Engineer: The site on this target, an HPt domain-containing protein from Pseudomonadota, is a helical surface where greasy side chains lie among acidic ones. How does a minibinder cover the first kind while accommodating the charge of the second?

The target sequence is MIDWKRVEELRTEIGSDGFAEVADMFLEEAEVAVLALTNATRADEVEAQLHSLKGSALNLGLTDLAGICQAGERLAAAGSSIDPTGIATIYQASRARLLAGIATGSAA

The starting binder is PTLEELARLAFSLLREAVRAFKNGEISIEEGEKKVPFRVHVVQLAAKKDPKLKKLKEEAEELEREFERLKRAAS

This is the structural model for those sequences.
């Protein structure tokens, strides 16, 4: 789920074009983290990537992504396996919803 | 906007948020929503444009000031 109040507050503060550029920058960083997560073999690397991805998710109001990343951080810290495919799926869904919302807002 | 324009806008908003928090005009919760985001925008812009390295350093200093102010308030 996306925190659309936060998205609209940010768009108001920095303008629609500025927000689109910021969103692209955060999503680019998040995508790098997701790719690194799927290739990671060490627990400390997994934990670091989940922490980074959570930060990007919170900045953009991607609350479902932030939640699964936080749960994954706890699992990695405890030495448990995490599900990179599940996280990647939520990332892609969140990305698609955010980009669709930005496009709809720009078209209005 | 250019990356430089975006980074300068984010920096300006960051300075205002720290000032507002220092003066008690916004809550810790509001500051925690505003300050890290605005620092991160400057940091990402500086990754793409080396001319913004000093602006990034200044943004990070403001983030440290915000963290000090939070400790004093809690």
């Amino acid at each position: 789920m996306i925190d659309w109040k936060r998205v609209e507050e940010l768009r108001t503060e920095i303008g629609s074009d500025g927000f689109a550029e910021v969103a692209d920058m955060f999503l680019e960083e998040a995508e790098v983290a997701v790719l690194a997560l799927t290739n990671a073999t060490r627990a400390d690397e997994v934990e670091a990537q989940l922490h980074s991805l959570k930060g990007s998710a919170l900045n953009l109001g991607l609350t479902d992504l932030a939640g699964i990343c936080q749960a994954g951080e706890r699992l990695a810290a405890a030495g448990s396996s995490i599900d990179p495919t599940g996280i990647a799926t939520i990332y892609q869904a969140s990305r698609a919803r955010l980009l669709a919302g930005i496009a709809t807002g720009s078209a209005a | 906007p250019t990356l430089e324009e975006l980074a300068r806008l984010a920096f300006s908003l960051l300075r205002e948020a720290v000032r507002a928090f220092k003066n008690g005009e916004i809550s810790i919760e509001e500051g925690e929503k505003k300050v890290p985001f605005r620092v991160h925008v400057v940091q990402l812009a500086a990754k793409k444009d080396p001319k913004l390295k000093k602006l990034k350093e200044e943004a990070e200093e403001l983030e440290r000031e915000f963290e000090r102010l939070k400790r004093a308030a809690s």

Analyst: It begins by laying two helices across the site. All structures and outcomes here come from computation, with no affinity measured. Each mutant is compared with the template, the best design so far.

Engineer: Take L6V/F37Y/K47I. On binder helix 1, Leu6 lies against target Gly18, Glu21 and Val22. On helix 2, Phe37 meets target Leu10, Val22, Phe26 and Asn59, while Lys47 grazes target Glu29.

Analyst: The result is a predicted loss, with no reliable placement of the binder. Valine shortens one contact and tyrosine brings a hydroxyl into largely nonpolar surroundings; either could contribute.

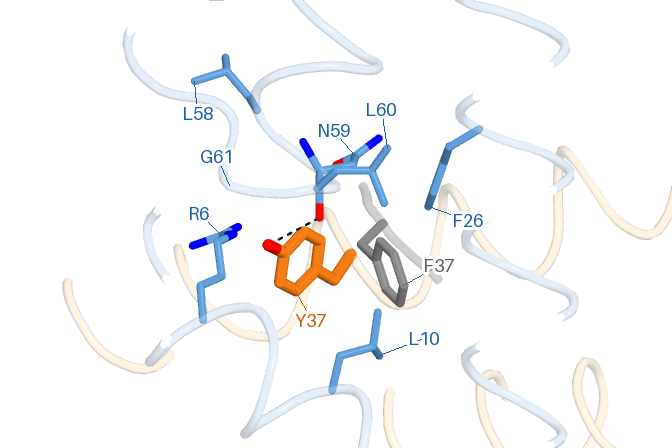
Binder mutation F37Y is shown with the old side chain gray, the new one orange, and target residues including Leu10, Phe26 and Asn59 blue. The close-ups each come from a single predicted structure, whose polar contacts are dashed; the text counts only contacts that most of the models share.

Engineer: What about L6E/F37W/L44I? Besides those Leu6 and Phe37 contacts, it alters helix 2's Leu44, which rests on target Met25 and Phe26.

Analyst: It is predicted to be deleterious, and the binding geometry is uncertain. Glutamate near target Glu21 may be repelled, while the bulkier tryptophan or the beta-branched isoleucine may fit poorly.

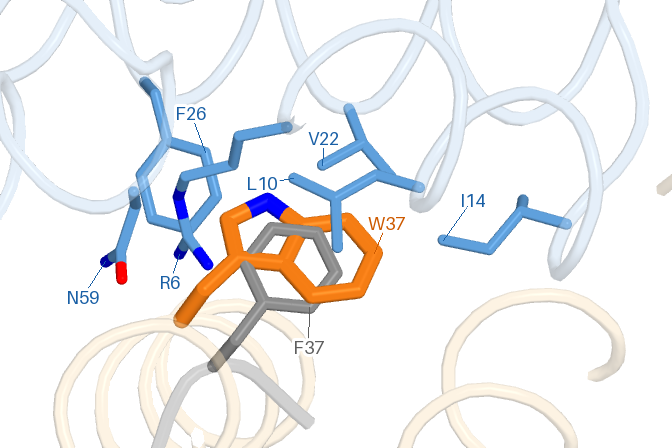
Binder F37W appears among target Leu10, Ile14, Val22 and Phe26.

Engineer: In P1E/F37M/R38V, Phe37 changes along with the binder's terminal Pro1, touching target Asp17 and Gly18, and helix 2's Arg38, salt-bridged to target Glu13.

Analyst: That gives a predicted loss, without a dependable pose. Adding an acid and removing a base plausibly suits this acidic surface badly, though the missing aromatic ring could also matter.

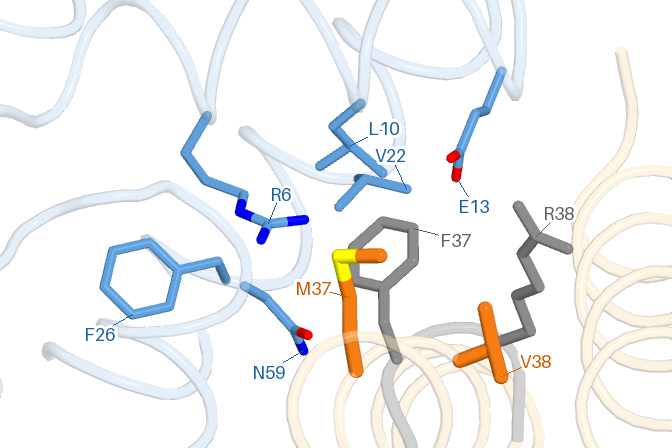
Binder F37M/R38V is drawn with target Leu10, Glu13 and Phe26.

Engineer: How does L6N/L9Q/K48E fare? Binder Leu9, a turn along from Leu6, contacts target Ile14, and helix 2's Lys48 pairs with target Glu28.

Analyst: A loss is predicted, and the new contacts are unresolved. Two nonpolar side chains become amides and a salt bridge becomes a likely repulsion, so there are several possible causes.

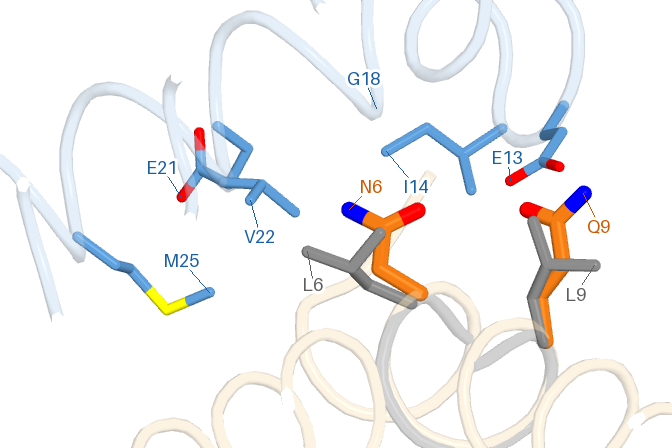
Binder L6N/L9Q is overlaid on the template's pose near target Ile14, Gly18 and Val22.

Engineer: L44Y/A45F/K48E combines that charge reversal with rings at binder Leu44, over target Met25 and Phe26, and binder Ala45, which just reaches that methionine.

Analyst: This mutant is predicted to be deleterious, with no clear docking arrangement. The rings may crowd target Met25, and the glutamate may repel target Glu28.

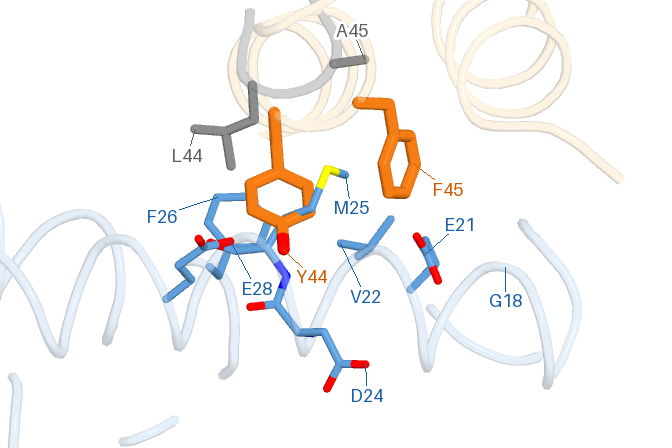
Binder L44Y/A45F is superimposed on the template's pose beside target Met25 and Phe26.

Engineer: What does K47L do? Binder Lys47 has only that marginal contact with target Glu29.

Analyst: It is predicted to be neutral, so the template keeps lysine. Leucine finds no lasting contact, suggesting that this position contributes little in the starting design.

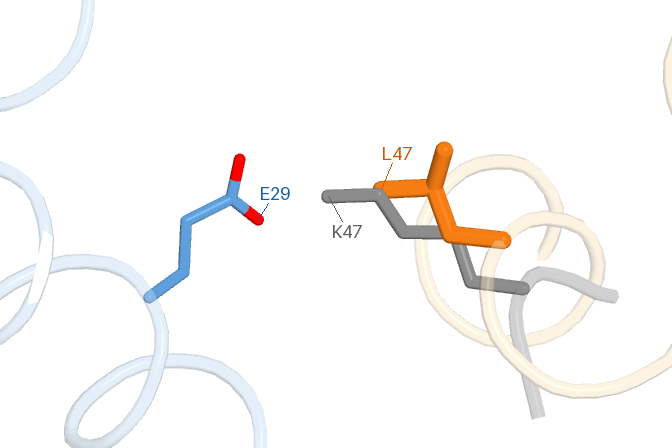
Binder K47L is shown with target Glu29.

Engineer: And L44Y by itself, replacing the binder leucine on target Met25 and Phe26?

Analyst: That alone brings a predicted loss and leaves the pose uncertain. Leucine's compact, nonpolar shape probably fits here better than a long ring with a polar tip.

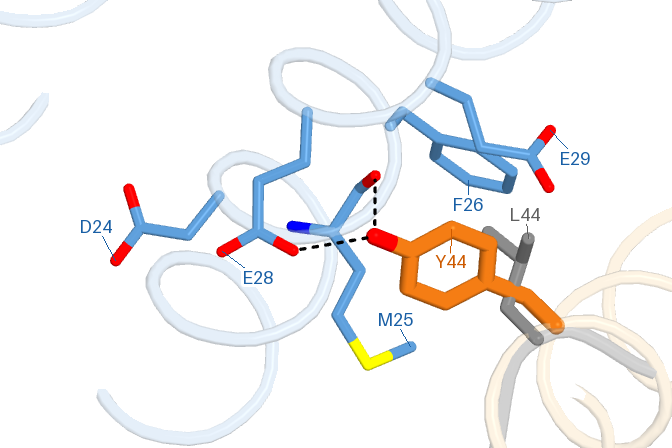
Binder L44Y appears near target Met25, Phe26 and Glu29.

Engineer: Consider L6I/K33L/L44E. Both binder leucines have the contacts described, and helix 2's Lys33 has a backbone hydrogen bond with target Arg6.

Analyst: The prediction is a loss, with no trustworthy pose. Burying a carboxylate against target Met25 and Phe26 would be costly, though that mutation is not isolated here.

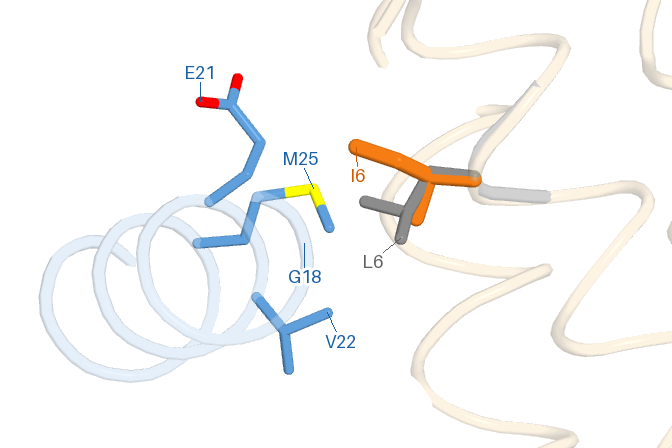
Binder L6I is laid over the template's pose by target Gly18, Glu21 and Val22.

Engineer: What of K34L/A45M/K48R, all on helix 2? Binder Lys34 and Ala45 brush target Glu13 and Met25 respectively, and binder Lys48 bridges to target Glu28.

Analyst: Together they are predicted to be deleterious. The binder has no well-defined placement, so contacts cannot say which mutation is responsible.

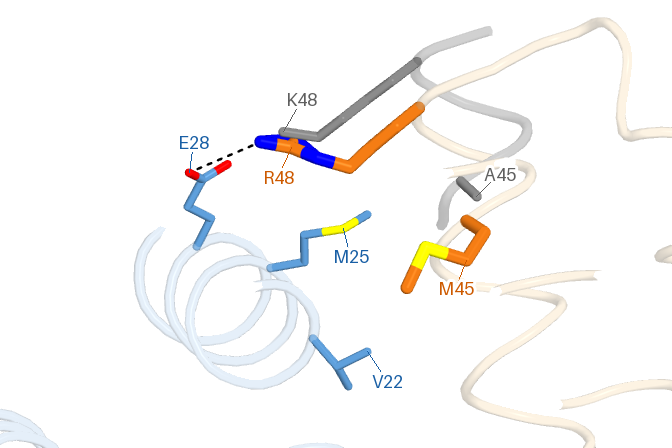
Binder A45M/K48R is drawn beside target Val22, Met25 and Glu28.

Engineer: And K48R by itself, replacing the binder lysine paired with target Glu28?

Analyst: It gives a large predicted gain and becomes the template. Binder Arg48 forms salt bridges with both target Glu28 and Glu29 and lies against Met25. Its broad guanidinium group probably spans neighboring acids better than lysine's amine. That implicates K34L, A45M or both in the previous loss.

Elsewhere, binder Leu3, Phe37 and Lys47 pick up contacts with target Glu21, Ile14 and Glu29 respectively. Binder Phe37 and His40 ease away from target Phe26, and the histidine loses its hydrogen bond to target Asn59.

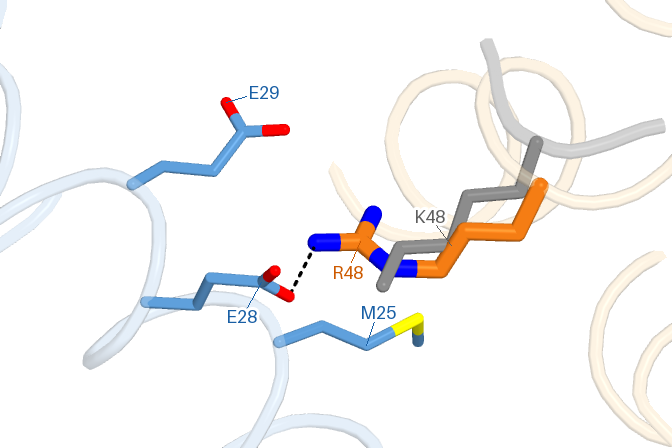
Binder K48R is shown with target Met25, Glu28 and Glu29.

Engineer: On that template, L13F/K33R/R48N changes Arg48 and also helix 1's Leu13, which skims target Glu13 and Ile14. Binder Lys33 here has its bond to target Arg6 and a salt bridge to target Glu9.

Analyst: A large loss is predicted, with no settled pose. Asparagine is short and uncharged, so it cannot reproduce arginine's salt bridges. That is a likely cause, although the other mutations may add to it.

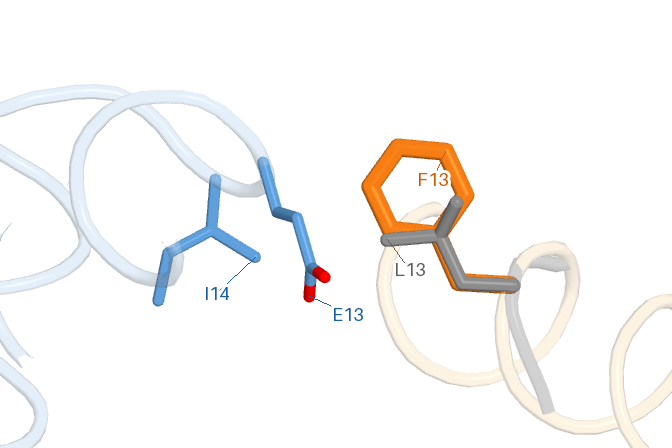
Binder L13F is overlaid on the template's pose next to target Glu13 and Ile14.

Engineer: How about K34M/V41A/A45E? Helix 2's Val41 sits on target Val22, while binder Lys34 and Ala45 still only graze the target.

Analyst: It is predicted to be strongly deleterious, and the contacts cannot be assigned. Alanine may leave a gap over target Val22, and the other mutations make the binder more negative opposite an acidic site.

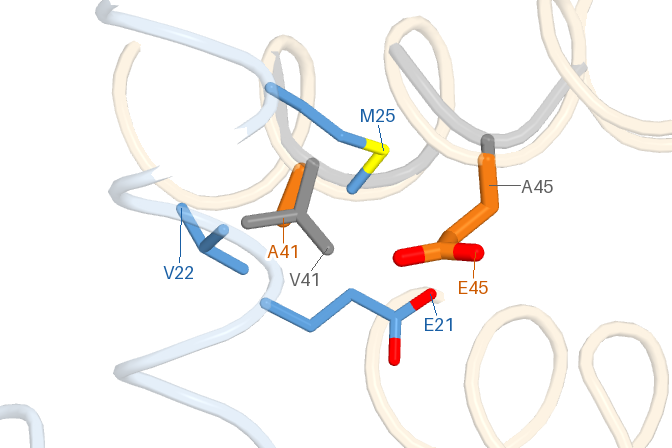
Binder V41A/A45E is superimposed on the template's pose near target Glu21, Val22 and Met25.

Engineer: In P36N/F37V/A45Y, helix 2's Pro36 and Ala45 lightly touch target Asn59 and Met25 respectively. Binder Phe37 now contacts target Leu10, Ile14, Val22 and Asn59.

Analyst: This is a large predicted loss, lacking a reliable pose. Valine probably cannot fill the space that the phenyl ring occupies, and tyrosine may be too bulky in alanine's place.

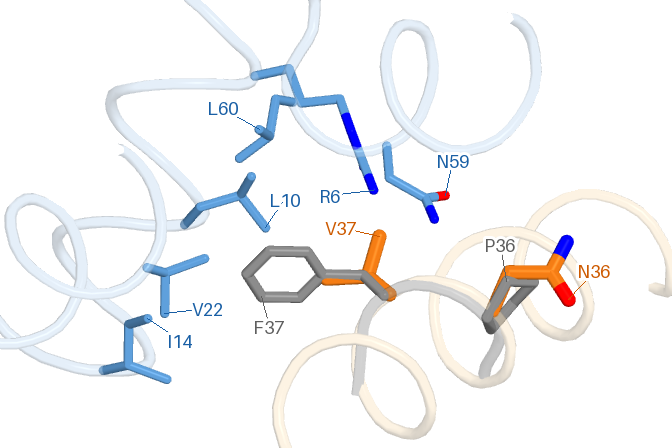
Binder P36N/F37V is laid over the template's pose among target Leu10, Ile14 and Asn59.

Engineer: What happens with L9N/R38N/K47Y? Binder Leu9 covers target Ile14, and binder Arg38 and Lys47 form salt bridges with target Glu13 and Glu29 respectively.

Analyst: The predicted loss is large. Binder Asn9 hardly reaches target Ile14, and neither Asn38 nor Tyr47 holds a contact. Binder Pro1 and Leu3 also lose packing, although binder Leu13 gains contact with target Glu13, and binder Phe37 and His40 with target Phe26. Those additions apparently cannot make up for the lost charge pairs and nonpolar cover.

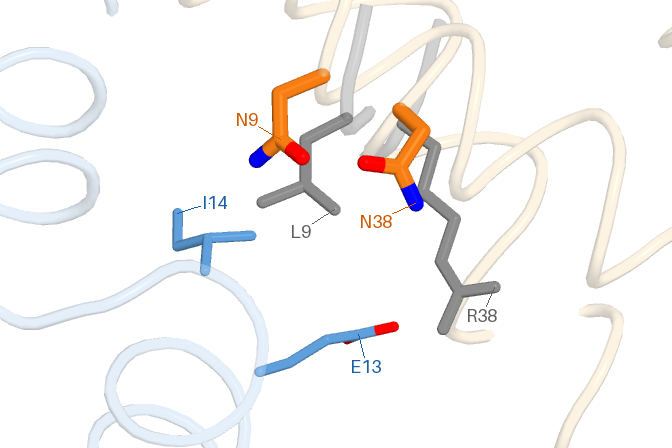
Binder L9N/R38N appears with target Glu13 and Ile14.

Engineer: L9F changes only that binder leucine on target Ile14.

Analyst: It is predicted to be strongly deleterious. The ring still touches target Ile14, but binder Leu6 and Phe37 lose their contacts with that residue, and binder Lys33 loses its bond to target Arg6. Meanwhile binder Phe37, His40 and Val41 gain contact with target Phe26. The larger side chain may shift how the whole binder sits, even while keeping its own partner.

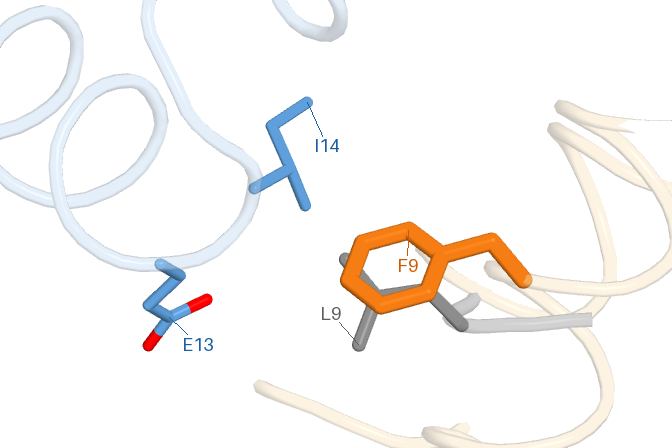
Binder L9F is drawn beside target Glu13 and Ile14.

Engineer: Consider P36S/H40Q/D49E. Binder Pro36 grazes target Asn59, helix 2's His40 only skims target Phe26, Ser56 and Asn59, and Asp49, in a binder loop, has no stable contact.

Analyst: This mutant is predicted to be beneficial and becomes the template. Binder Ser36 hydrogen-bonds to target Asn59, while binder Gln40 bonds to target Ser56 and Asn59 and rests on Phe26. Binder Phe37 adds a backbone hydrogen bond with target Asn59 and, like binder Val41, gains contact with target Phe26. Binder Leu6 loses target Ile14.

A small hydroxyl and a flexible amide probably suit this uncharged polar patch. Binder Glu49 has no steady partner either, but no single mutation can be credited.

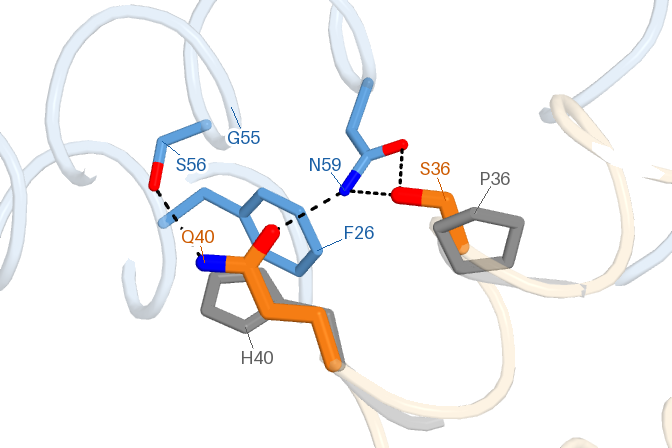
Binder P36S/H40Q is shown with target Phe26, Gly55, Ser56 and Asn59.

Engineer: L6Y/Q40H/K47N changes that glutamine, along with binder Leu6, now on target Gly18 and Glu21, and binder Lys47, paired with target Glu29.

Analyst: A large predicted loss follows, with the pose undetermined. Histidine may fail to recreate glutamine's hydrogen bonds, tyrosine may crowd the target helix at Gly18, and asparagine cannot form the salt bridge.

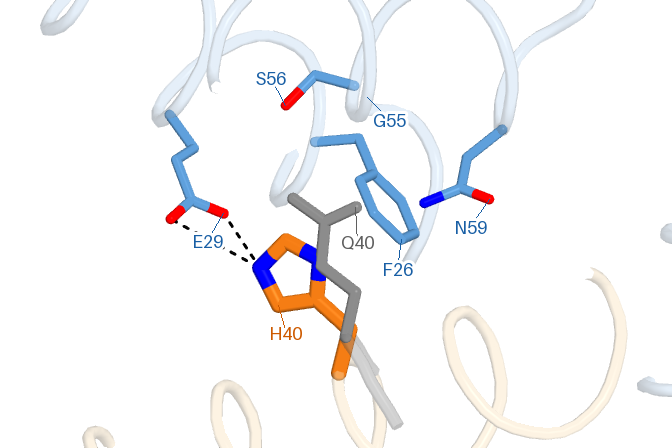
Binder Q40H appears near target Phe26, Ser56 and Asn59.

Engineer: What about L6F/K33R/L44D? Binder Leu6 sits as just described, Lys33 now only brushes target Arg6 and Asn59, and Leu44 lies against target Met25, Phe26 and Glu29.

Analyst: It is predicted to be strongly deleterious, with no dependable placement. Aspartate would put negative charge against nonpolar residues and beside an acid, a plausible cause that cannot be separated from the other mutations.

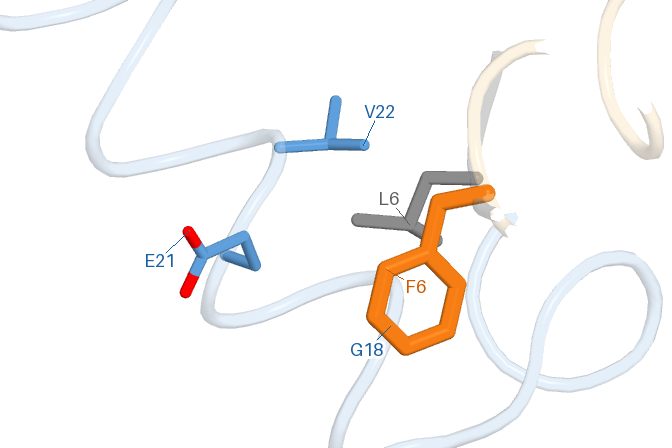
Binder L6F is overlaid on the template's pose by target Gly18, Glu21 and Val22.

Engineer: Which design comes out best overall?

Analyst: The one carrying P36S/H40Q/K48R/D49E, a large predicted gain over the start with a confidently modelled interface.

Its sequence is PTLEELARLAFSLLREAVRAFKNGEISIEEGEKKVSFRVQVVQLAAKREPKLKKLKEEAEELEREFERLKRAAS

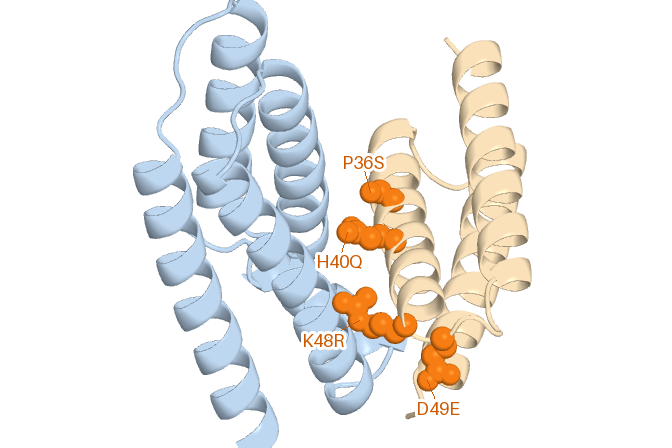
The final complex has the target in pale blue and the binder in pale orange, with side chains that differ from the start as orange spheres.

Engineer: So what does this target want from a binder?

Analyst: The predictions favor a closely fitted nonpolar center: binder Leu9 on target Ile14, with binder Phe37, Val41 and Leu44 covering target Leu10, Val22, Met25 and Phe26. Binder Pro1, Leu3 and Leu6 extend that cover. Around it they favor positive charge, most clearly binder Arg48 facing target Glu28 and Glu29. Binder Lys47 also pairs with target Glu29, though it is dispensable in the starting design, and binder Lys34 and Arg38 pair with target Glu13. Opposite target Ser56 and Asn59, they favor neutral hydrogen-bonding groups such as binder Ser36 and Gln40, supported only in combination.

The clearest things to avoid are phenylalanine at binder position 9 and tyrosine at 44. Less directly, the combined mutants argue against shrinking the nonpolar contacts or making them polar, enlarging binder Ala45, and placing acids opposite the target's own.